The target is a DUF1993 domain-containing protein from Erythrobacteraceae, possibly a single domain of it. The binder is an antibody Fv, modelled against a site made of helices and the loops near the target's C-terminus.

Target sequence: MSYSTAAIATFNNVLGTLDHLAAKAEAAGLPDNLLADAKLADDMFPLETQFRIAINQAYMGLGRVWGMDIPLDEAAYATFAEVRERLAAARDRITEAEEREAAPSDAEIDMTLPNGMRFVMQAHEYLRDWTMPNVYFHASTAYGLLRREGLALGKVDFMGFLLRYAKPPAA

Starting Fv: VH: QVQLVETGGGLVQPGGSLRLSCEASEISLRHYPLTWVRQAPGKGLEWVSLIDDRGYEGLSDSLKGRFTVSRDNSKNTMNLEMNSLRAGDTAVYYCARGGTPHFAYMAVWGQGTTVTVSS VL: AIQLTQSPSSLSASVGDRVTITCQATHDIYYVLNWYQQKPGKAPKLLIYDADTLHTGVPSRFSGSGFGTTFTFTISSLQPEDIATYFCHQALALTLIFGPGTKVEIK

Predicted complex (target, then binder):
Amino acid sequence: MSYSTAAIATFNNVLGTLDHLAAKAEAAGLPDNLLADAKLADDMFPLETQFRIAINQAYMGLGRVWGMDIPLDEAAYATFAEVRERLAAARDRITEAEEREAAPSDAEIDMTLPNGMRFVMQAHEYLRDWTMPNVYFHASTAYGLLRREGLALGKVDFMGFLLRYAKPPAA
Amino acid sequence: QVQLVETGGGLVQPGGSLRLSCEASEISLRHYPLTWVRQAPGKGLEWVSLIDDRGYEGLSDSLKGRFTVSRDNSKNTMNLEMNSLRAGDTAVYYCARGGTPHFAYMAVWGQGTTVTVSS
Amino acid sequence: AIQLTQSPSSLSASVGDRVTITCQATHDIYYVLNWYQQKPGKAPKLLIYDADTLHTGVPSRFSGSGFGTTFTFTISSLQPEDIATYFCHQALALTLIFGPGTKVEIK
Repeated sequence: MSYSTAAIATFNNVLGTLDHLAAKAEAAGLPDNLLADAKLADDMFPLETQFRIAINQAYMGLGRVWGMDIPLDEAAYATFAEVRERLAAARDRITEAEEREAAPSDAEIDMTLPNGMRFVMQAHEYLRDWTMPNVYFHASTAYGLLRREGLALGKVDFMGFLLRYAKPPAA
Repeated sequence: QVQLVETGGGLVQPGGSLRLSCEASEISLRHYPLTWVRQAPGKGLEWVSLIDDRGYEGLSDSLKGRFTVSRDNSKNTMNLEMNSLRAGDTAVYYCARGGTPHFAYMAVWGQGTTVTVSS
Repeated sequence: AIQLTQSPSSLSASVGDRVTITCQATHDIYYVLNWYQQKPGKAPKLLIYDADTLHTGVPSRFSGSGFGTTFTFTISSLQPEDIATYFCHQALALTLIFGPGTKVEIK
């Protein structure tokens, strides 16, 4: 399995998880204002930004590794229905990436953060060490915020992509 | 509102073949698990096949070798190819789509298409 | 292969009664058990997924519970529009199996 195929699978897993969390929040009737108001700490991003950064990290990975020119989502998400629409759009772009050639695994990625820190990485390191930790961090934070707000969530809601492999316990 | 429409049903002789199609409108099939379910007259629901968001296929053991499921996301369709048909395949065939990418519960259902296998 | 049974196969109850249907699996399926309603001549409709999660738009009188091999479906106060057949369904490992159904009628 190539590094790029593994990354596509991981994007689909995490974005599918986020869609499931948003769907359960909507079905449970959690008020949409939680998207703007729920924060883990005063200096951390609200719930909508947790979803939006996870999506934008996927878009930046698609841009740097698959050469796709995707505008980042910069406007706040106002409703759980909108969150789900944006996740569907992101999954469509991931499907598009499957039809493209990824950069060689050792292609150079030169990333400068807003604070001026600069990292030079190979493409496979960028996805493994920058992109994926960020996506999971924000997805896990969204999970935690929703659970704290009273949504009935367990670990399986975060890892639903495992259900296709599930077997009854060994006899 | 009809979001899933099955076509291709009809009368066929034993040993014959049919191709069923499920076309979605106003909703996307992409990124969702898709399912065929059948119901013989006066009987319960019977799973036929599934094709998940990644293209992994499940098929009822009794139908392996005779039925094939496929999806065409660009046409927003799912298909079921049925070969070597038998009287026991007479049923209404429903297509269904999941509610989220990873969970195989069937949130959206078509109205069904009737397959009759008879001499 | 995993098989499901349902009990009772049919029941009659009065409007306002509490109705309970049991689904049994031959193997541990964790919580991966769904419930559908089918009215005569209509396509099935999802009511509950993952044992206890109510699908969007489903009235709160419907509920589900269970884990492992035994699952229950409850209508807290039966209404005339609840005349239907109810099916459980499991979805482990891309292998989908339905229970045989329970027919619910009004006395």

The site includes helical surface around His20, Arg91 and Arg164, along with a loop running from Ala166 to Pro169. Binder residues are marked HC (heavy chain) or LC (light chain), and unmarked residues belong to the target. Numbering is sequential along each chain. However believable they look, all structures and binding effects here are computed, and none is measured. Each variant is compared with the baseline, the best design so far.

## Variant 1

HC Arg54, in CDR-H2, lies against Asn12 and forms a salt bridge with Glu98. What does HC R54W do?

Result: Predicted affinity decreases, so the baseline stays. Tryptophan rests on Ala9 and Arg164 instead, which probably does not repay the loss of arginine's polar interactions.

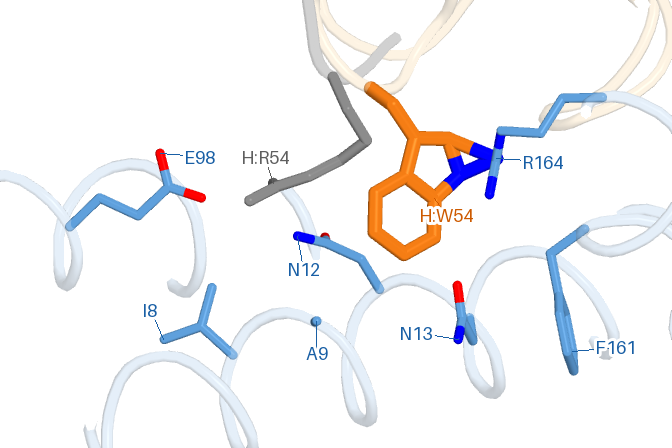
HC R54W near Ala9, Asn12, Glu98 and Arg164, with the old side chain gray, the new one orange and target residues blue. In every panel, a dashed line is a polar contact in that particular model; the text counts only contacts that most of the models share.

## Variant 2

HC His102, in CDR-H3, sits against Asn13, Gly16, Gly160 and Phe161. How does HC H102L fare?

Result: Predicted binding is far weaker, and the complex cannot be modelled reliably. The flat, polar histidine ring may fit this glycine-lined surface in a way branched leucine cannot.

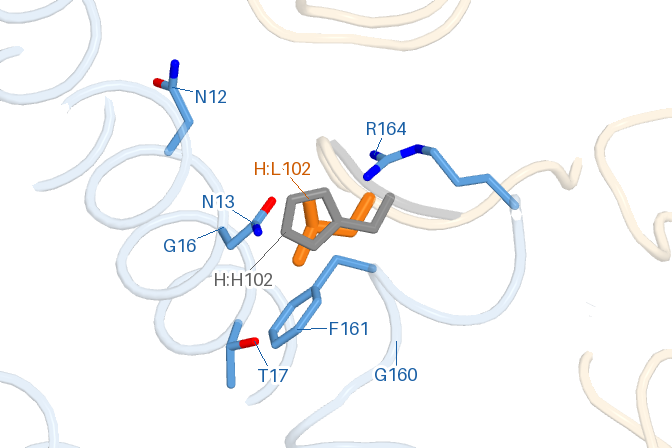
HC H102L among Asn13, Gly16, Gly160 and Phe161.

## Variant 3

HC Ala104, in CDR-H3, has no consistent contact with the target. What follows from HC A104Y?

Result: Predicted affinity increases, and this becomes the baseline. Tyrosine contacts Leu163 and hydrogen-bonds to the Arg164 backbone, suggesting that a longer side chain spans a gap. Nearby, HC Thr100 gains a hydrogen bond to His20 and HC Phe103 reaches Val156 and Asp157, although some LC contacts with Pro168 and Pro169 disappear.

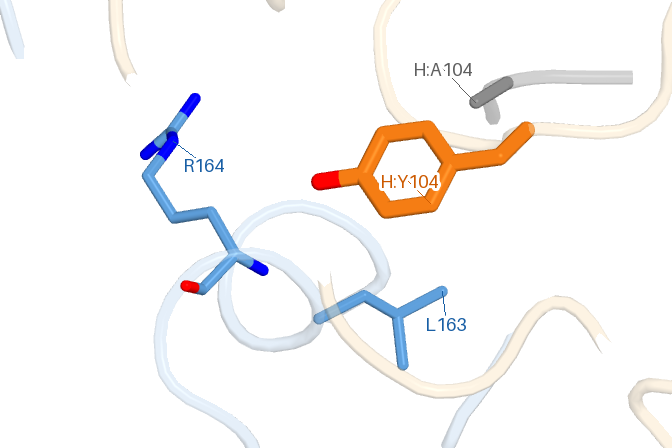
HC A104Y beside Leu163 and Arg164.

## Variant 4

HC His102 occupies its glycine-lined patch, while LC Tyr31, in CDR-L1, hydrogen-bonds to Asp157 and the Gly154 backbone. What happens with HC H102P/LC Y31G?

Result: Predicted affinity decreases sharply. Proline keeps only Gly160 and Phe161, glycine makes no lasting contact, and HC Pro101 leaves Gly16 and Asp19. A distorted CDR-H3 is plausible, though either substitution may contribute.

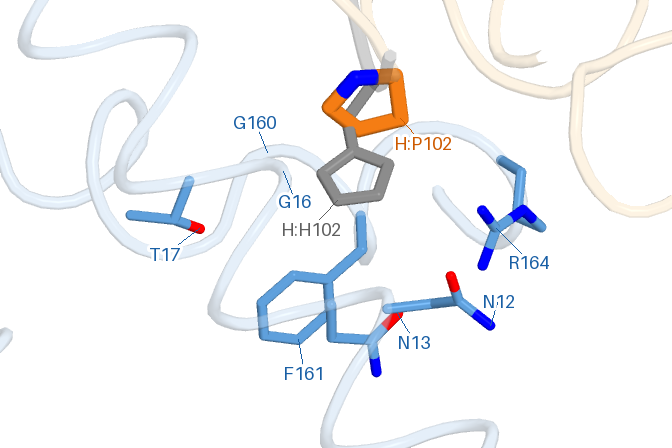
HC H102P with Asn13, Gly16, Gly160 and Phe161.

## Variant 5

HC Gly58, in CDR-H2, lacks a steady partner, whereas LC Tyr31 holds Gly154 and Asp157. How does HC G58Y/LC Y31N compare?

Result: Predicted binding is about the same, and neither substitution is kept. The new tyrosine grazes Arg164, and asparagine only brushes Lys24, Val156 and Asp157. Either the LC Tyr31 hydrogen bonds are dispensable or the two effects cancel.

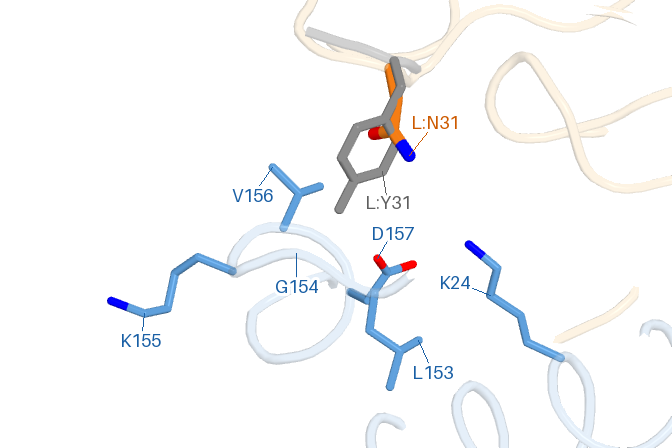
LC Y31N near Lys24, Gly154, Val156 and Asp157.

## Variant 6

HC Arg30, in CDR-H1, just reaches Thr95, and HC Arg54 contacts Ala9 and pairs with Glu98. What comes of HC R30L/R54Q?

Result: Predicted binding is much weaker, and the Fv docks differently. Leucine skims Glu99 and glutamine skims Arg164. The arginines may help orient the antibody, but their roles are not separated here.

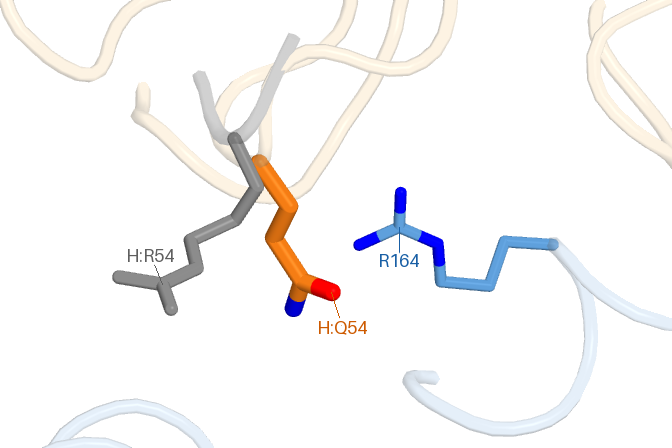
HC R54Q near Arg164, with the baseline binder superimposed on the variant's pose.

## Variant 7

LC Thr53, in CDR-L2, rests against Lys24. What is the effect of LC T53L?

Result: Predicted affinity decreases. Leucine keeps Lys24 and adds Ala28, but HC Thr100 loses its hydrogen bond to His20, and CDR-L1 loses packing against Gly154 and Val156. The extra bulk may nudge other loops out of place.

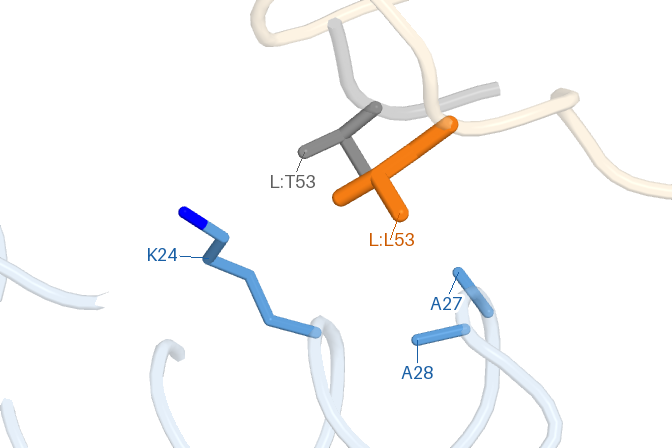
LC T53L beside Lys24, Ala27 and Ala28.

## Variant 8

HC Tyr56, in CDR-H2, lies against Arg164 and Tyr165, and HC Tyr104 engages Leu163 and the Arg164 backbone. What about HC Y56W/Y104R?

Result: Predicted affinity is essentially unchanged, so the baseline stands. Tryptophan keeps the same partners, while arginine leans on Arg164 despite their shared charge. A new salt bridge from HC Arg30 to Asp92 may offset some repulsion.

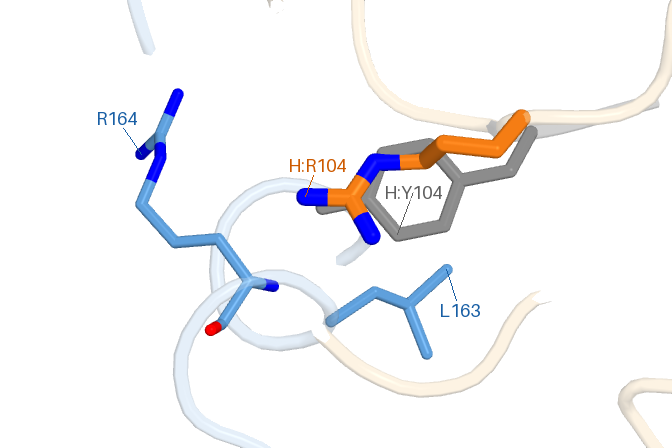
HC Y104R beside Leu163 and Arg164.

## Variant 9

HC Tyr56 still contacts Arg164 and Tyr165, and HC Gly58 has no regular partner. Where does HC Y56D/G58Y lead?

Result: Predicted binding is stronger, and both substitutions are carried forward. Each new residue only grazes Arg164, but HC Arg54 now contacts and hydrogen-bonds to Tyr165, and HC Tyr104 settles against Arg164. The benefit may come from this rearrangement or from added negative charge near Arg164, and neither substitution can take sole credit.

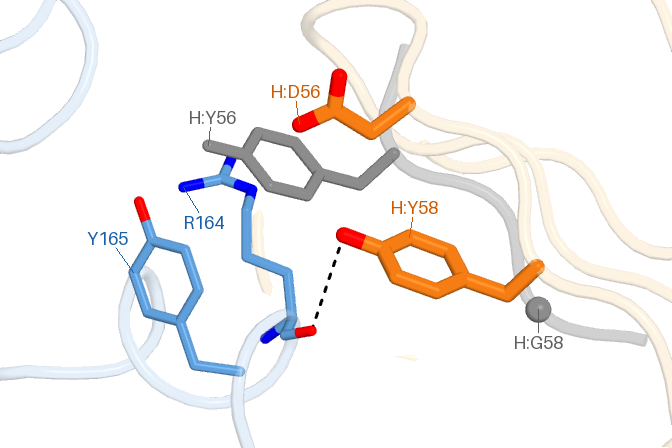
HC Y56D/G58Y near Arg164 and Tyr165.

## Variant 10

In CDR-H3, HC Thr100 hydrogen-bonds to His20, and HC His102 meets Asn13, Gly16, Gly160 and Phe161. How does HC T100Y/H102T perform?

Result: There is a large decrease in predicted affinity, with no dependable pose to inspect. Tyrosine may crowd His20, and threonine may be too short to replace histidine.

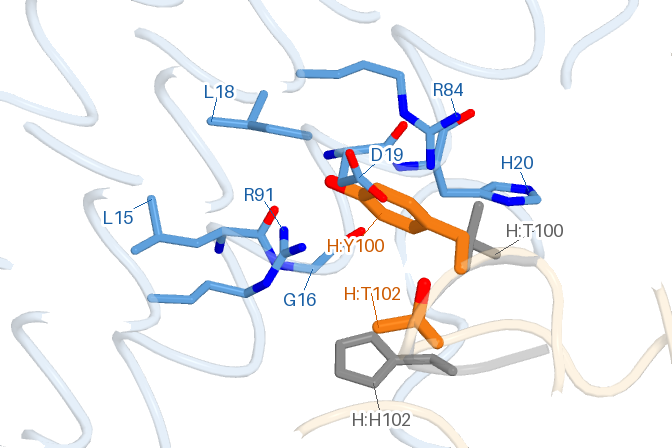
HC T100Y/H102T superimposed on the baseline pose, near Gly16, Asp19, His20 and Arg91.

## Variant 11

LC Asp52, in CDR-L2, brushes Ala152, and LC Ala93, in CDR-L3, lightly touches Ala166, Lys167 and Pro168. What does LC D52T/A93W bring?

Result: Predicted affinity increases, and the pair joins the baseline. Threonine remains marginal, whereas tryptophan lies along the loop from Ala166 to Pro169. Aromatic rings stack well against prolines, making this a likely explanation, although the substitution is not tested alone.

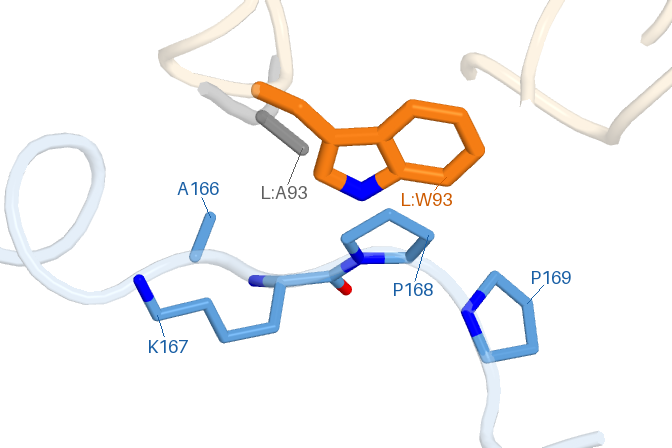
LC A93W beside Ala166, Lys167, Pro168 and Pro169.

## Variant 12

In CDR-L3, LC Ala91 just reaches Leu163, and LC Trp93 covers Ala166 through Pro169. What happens with LC A91D/W93Q?

Result: Predicted binding is weaker. Glutamine contacts only Lys167, hydrogen-bonding to its backbone, and aspartate still hardly meets Leu163. Reduced loop coverage, or a charge beside a hydrophobic residue, could be responsible.

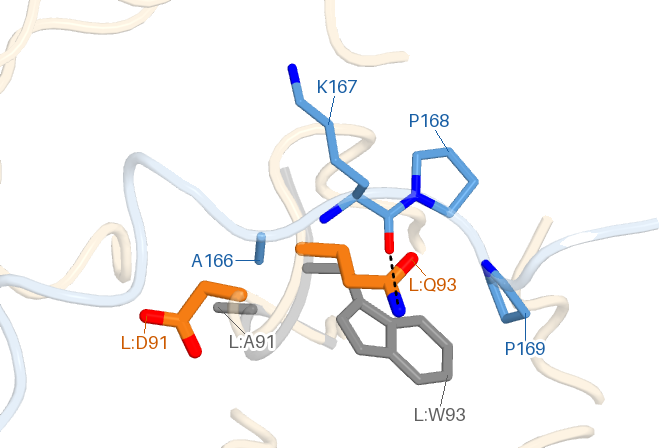
LC A91D/W93Q with the loop from Ala166 to Pro169.

## Variant 13

In CDR-H2, HC Asp52 forms a salt bridge with Arg164, which HC Asp56 touches lightly. How does HC D52K/D56N compare?

Result: Predicted affinity decreases greatly. Lysine puts positive charge beside Arg164, asparagine makes no steady contact, and HC Asp53 also loses its salt bridge to Arg164. Dismantling this acidic cluster is the probable cause.

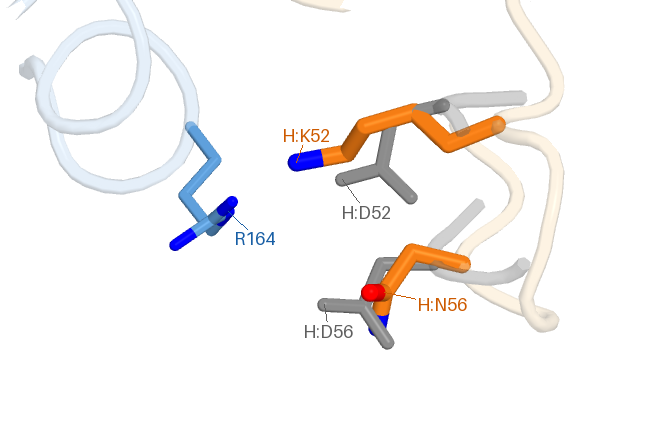
HC D52K/D56N around Arg164.

## Variant 14

LC Tyr30, in CDR-L1, leans on Val156. What does LC Y30M do?

Result: Predicted binding holds level, and the baseline keeps tyrosine. Methionine also contacts Val156, so nonpolar surface seems sufficient here, with or without a ring.

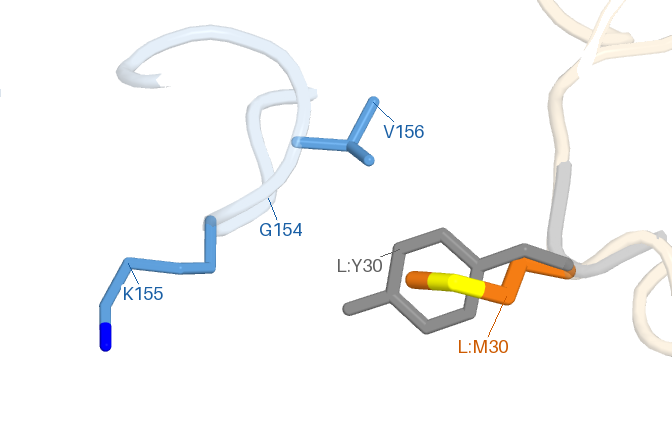
LC Y30M near Gly154, Lys155 and Val156.

## Variant 15

HC Phe103, in CDR-H3, nestles among His20, Val156, Asp157, Gly160 and Leu163. What follows from HC F103E?

Result: The variant has far weaker predicted binding and no trustworthy placement on the target. Glutamate would presumably bury a charge in a largely nonpolar pocket, next to the already negative Asp157.

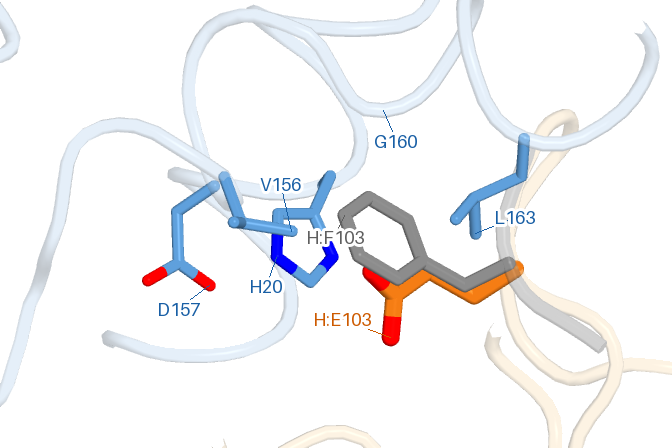
HC F103E among His20, Val156, Asp157, Gly160 and Leu163.

## Variant 16

HC Pro101, in CDR-H3, rests on Gly16 and Asp19, while LC Trp93 spans Ala166 to Pro169. How does HC P101T/LC W93V fare?

Result: Predicted affinity decreases. Threonine trades proline's packing for a hydrogen bond to Arg91, valine falls short of Pro169, and HC Tyr104 loses its bond to the Arg164 backbone. A looser CDR-H3 and reduced loop coverage may both matter.

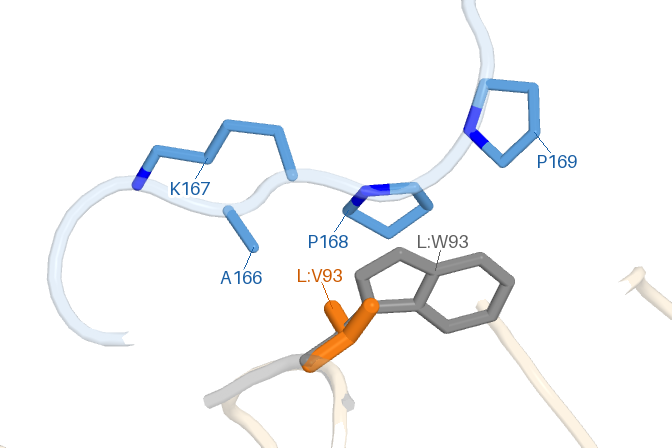
LC W93V beside Ala166, Lys167, Pro168 and Pro169.

## Variant 17

HC Asp53, in CDR-H2, forms a salt bridge with Arg164, and LC Thr53 contacts Lys24. What is the effect of HC D53A/LC T53K?

Result: Predicted binding is much weaker, and no reliable complex emerges. The pair removes a partner of Arg164 and probably sets a like charge beside Lys24, either of which could hurt.

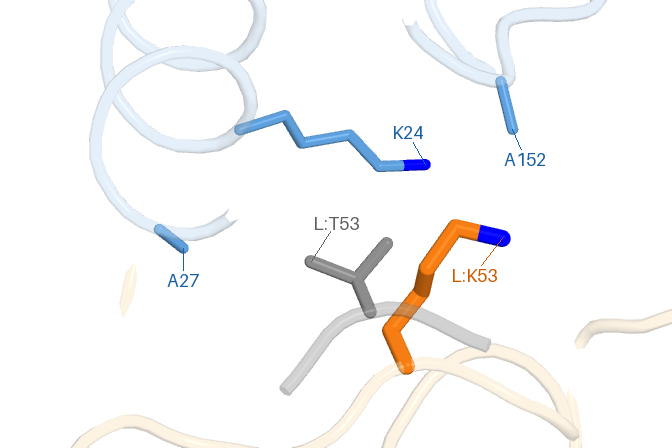
LC T53K near Lys24, Ala27 and Ala152.

## The resulting design

The best design overall is variant 11, which carries HC Y56D/G58Y/A104Y and LC D52T/A93W. Its predicted binding is far stronger than that of the starting Fv, and its interface is modelled with confidence.

Final Fv: VH: QVQLVETGGGLVQPGGSLRLSCEASEISLRHYPLTWVRQAPGKGLEWVSLIDDRGDEYLSDSLKGRFTVSRDNSKNTMNLEMNSLRAGDTAVYYCARGGTPHFYYMAVWGQGTTVTVSS VL: AIQLTQSPSSLSASVGDRVTITCQATHDIYYVLNWYQQKPGKAPKLLIYDATTLHTGVPSRFSGSGFGTTFTFTISSLQPEDIATYFCHQALWLTLIFGPGTKVEIK

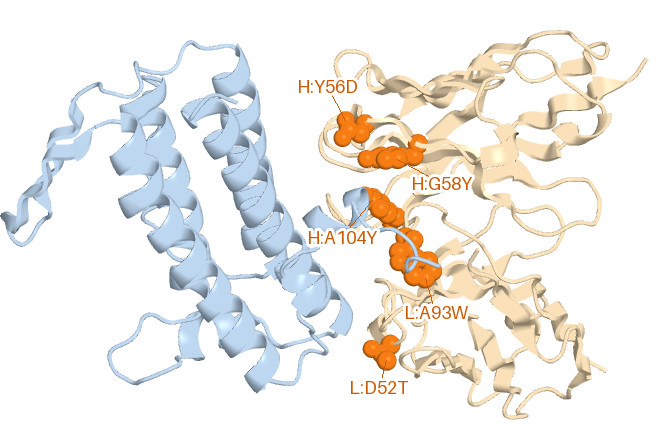
The whole final complex, with the target pale blue, the binder pale orange and side chains that differ from the start as orange spheres.

## What does this target want from a binder?

The predictions favor a closely fitted CDR-H3, with HC His102 against Gly16 and Gly160, and aromatic HC Phe103 among His20, Val156 and Leu163. HC Thr100 and HC Pro101 appear to support that fit. At HC position 104, tyrosine, which reaches Leu163 and Arg164, is preferred to alanine.

Around this core, they favor acidic HC Asp52 and HC Asp53 facing Arg164, arginine at HC position 54, and HC Asp56 together with HC Tyr58. A broad aromatic side chain at LC position 93 appears to suit Pro168 and Pro169, and threonine is preferred at LC position 53. The evidence for the acidic cluster and LC Trp93 comes from paired substitutions. LC position 30 accepts either tyrosine or methionine.

The predictions argue against replacing HC His102, putting negative charge in the HC Phe103 pocket, removing the acidic partners of Arg164, or adding bulk beside Lys24.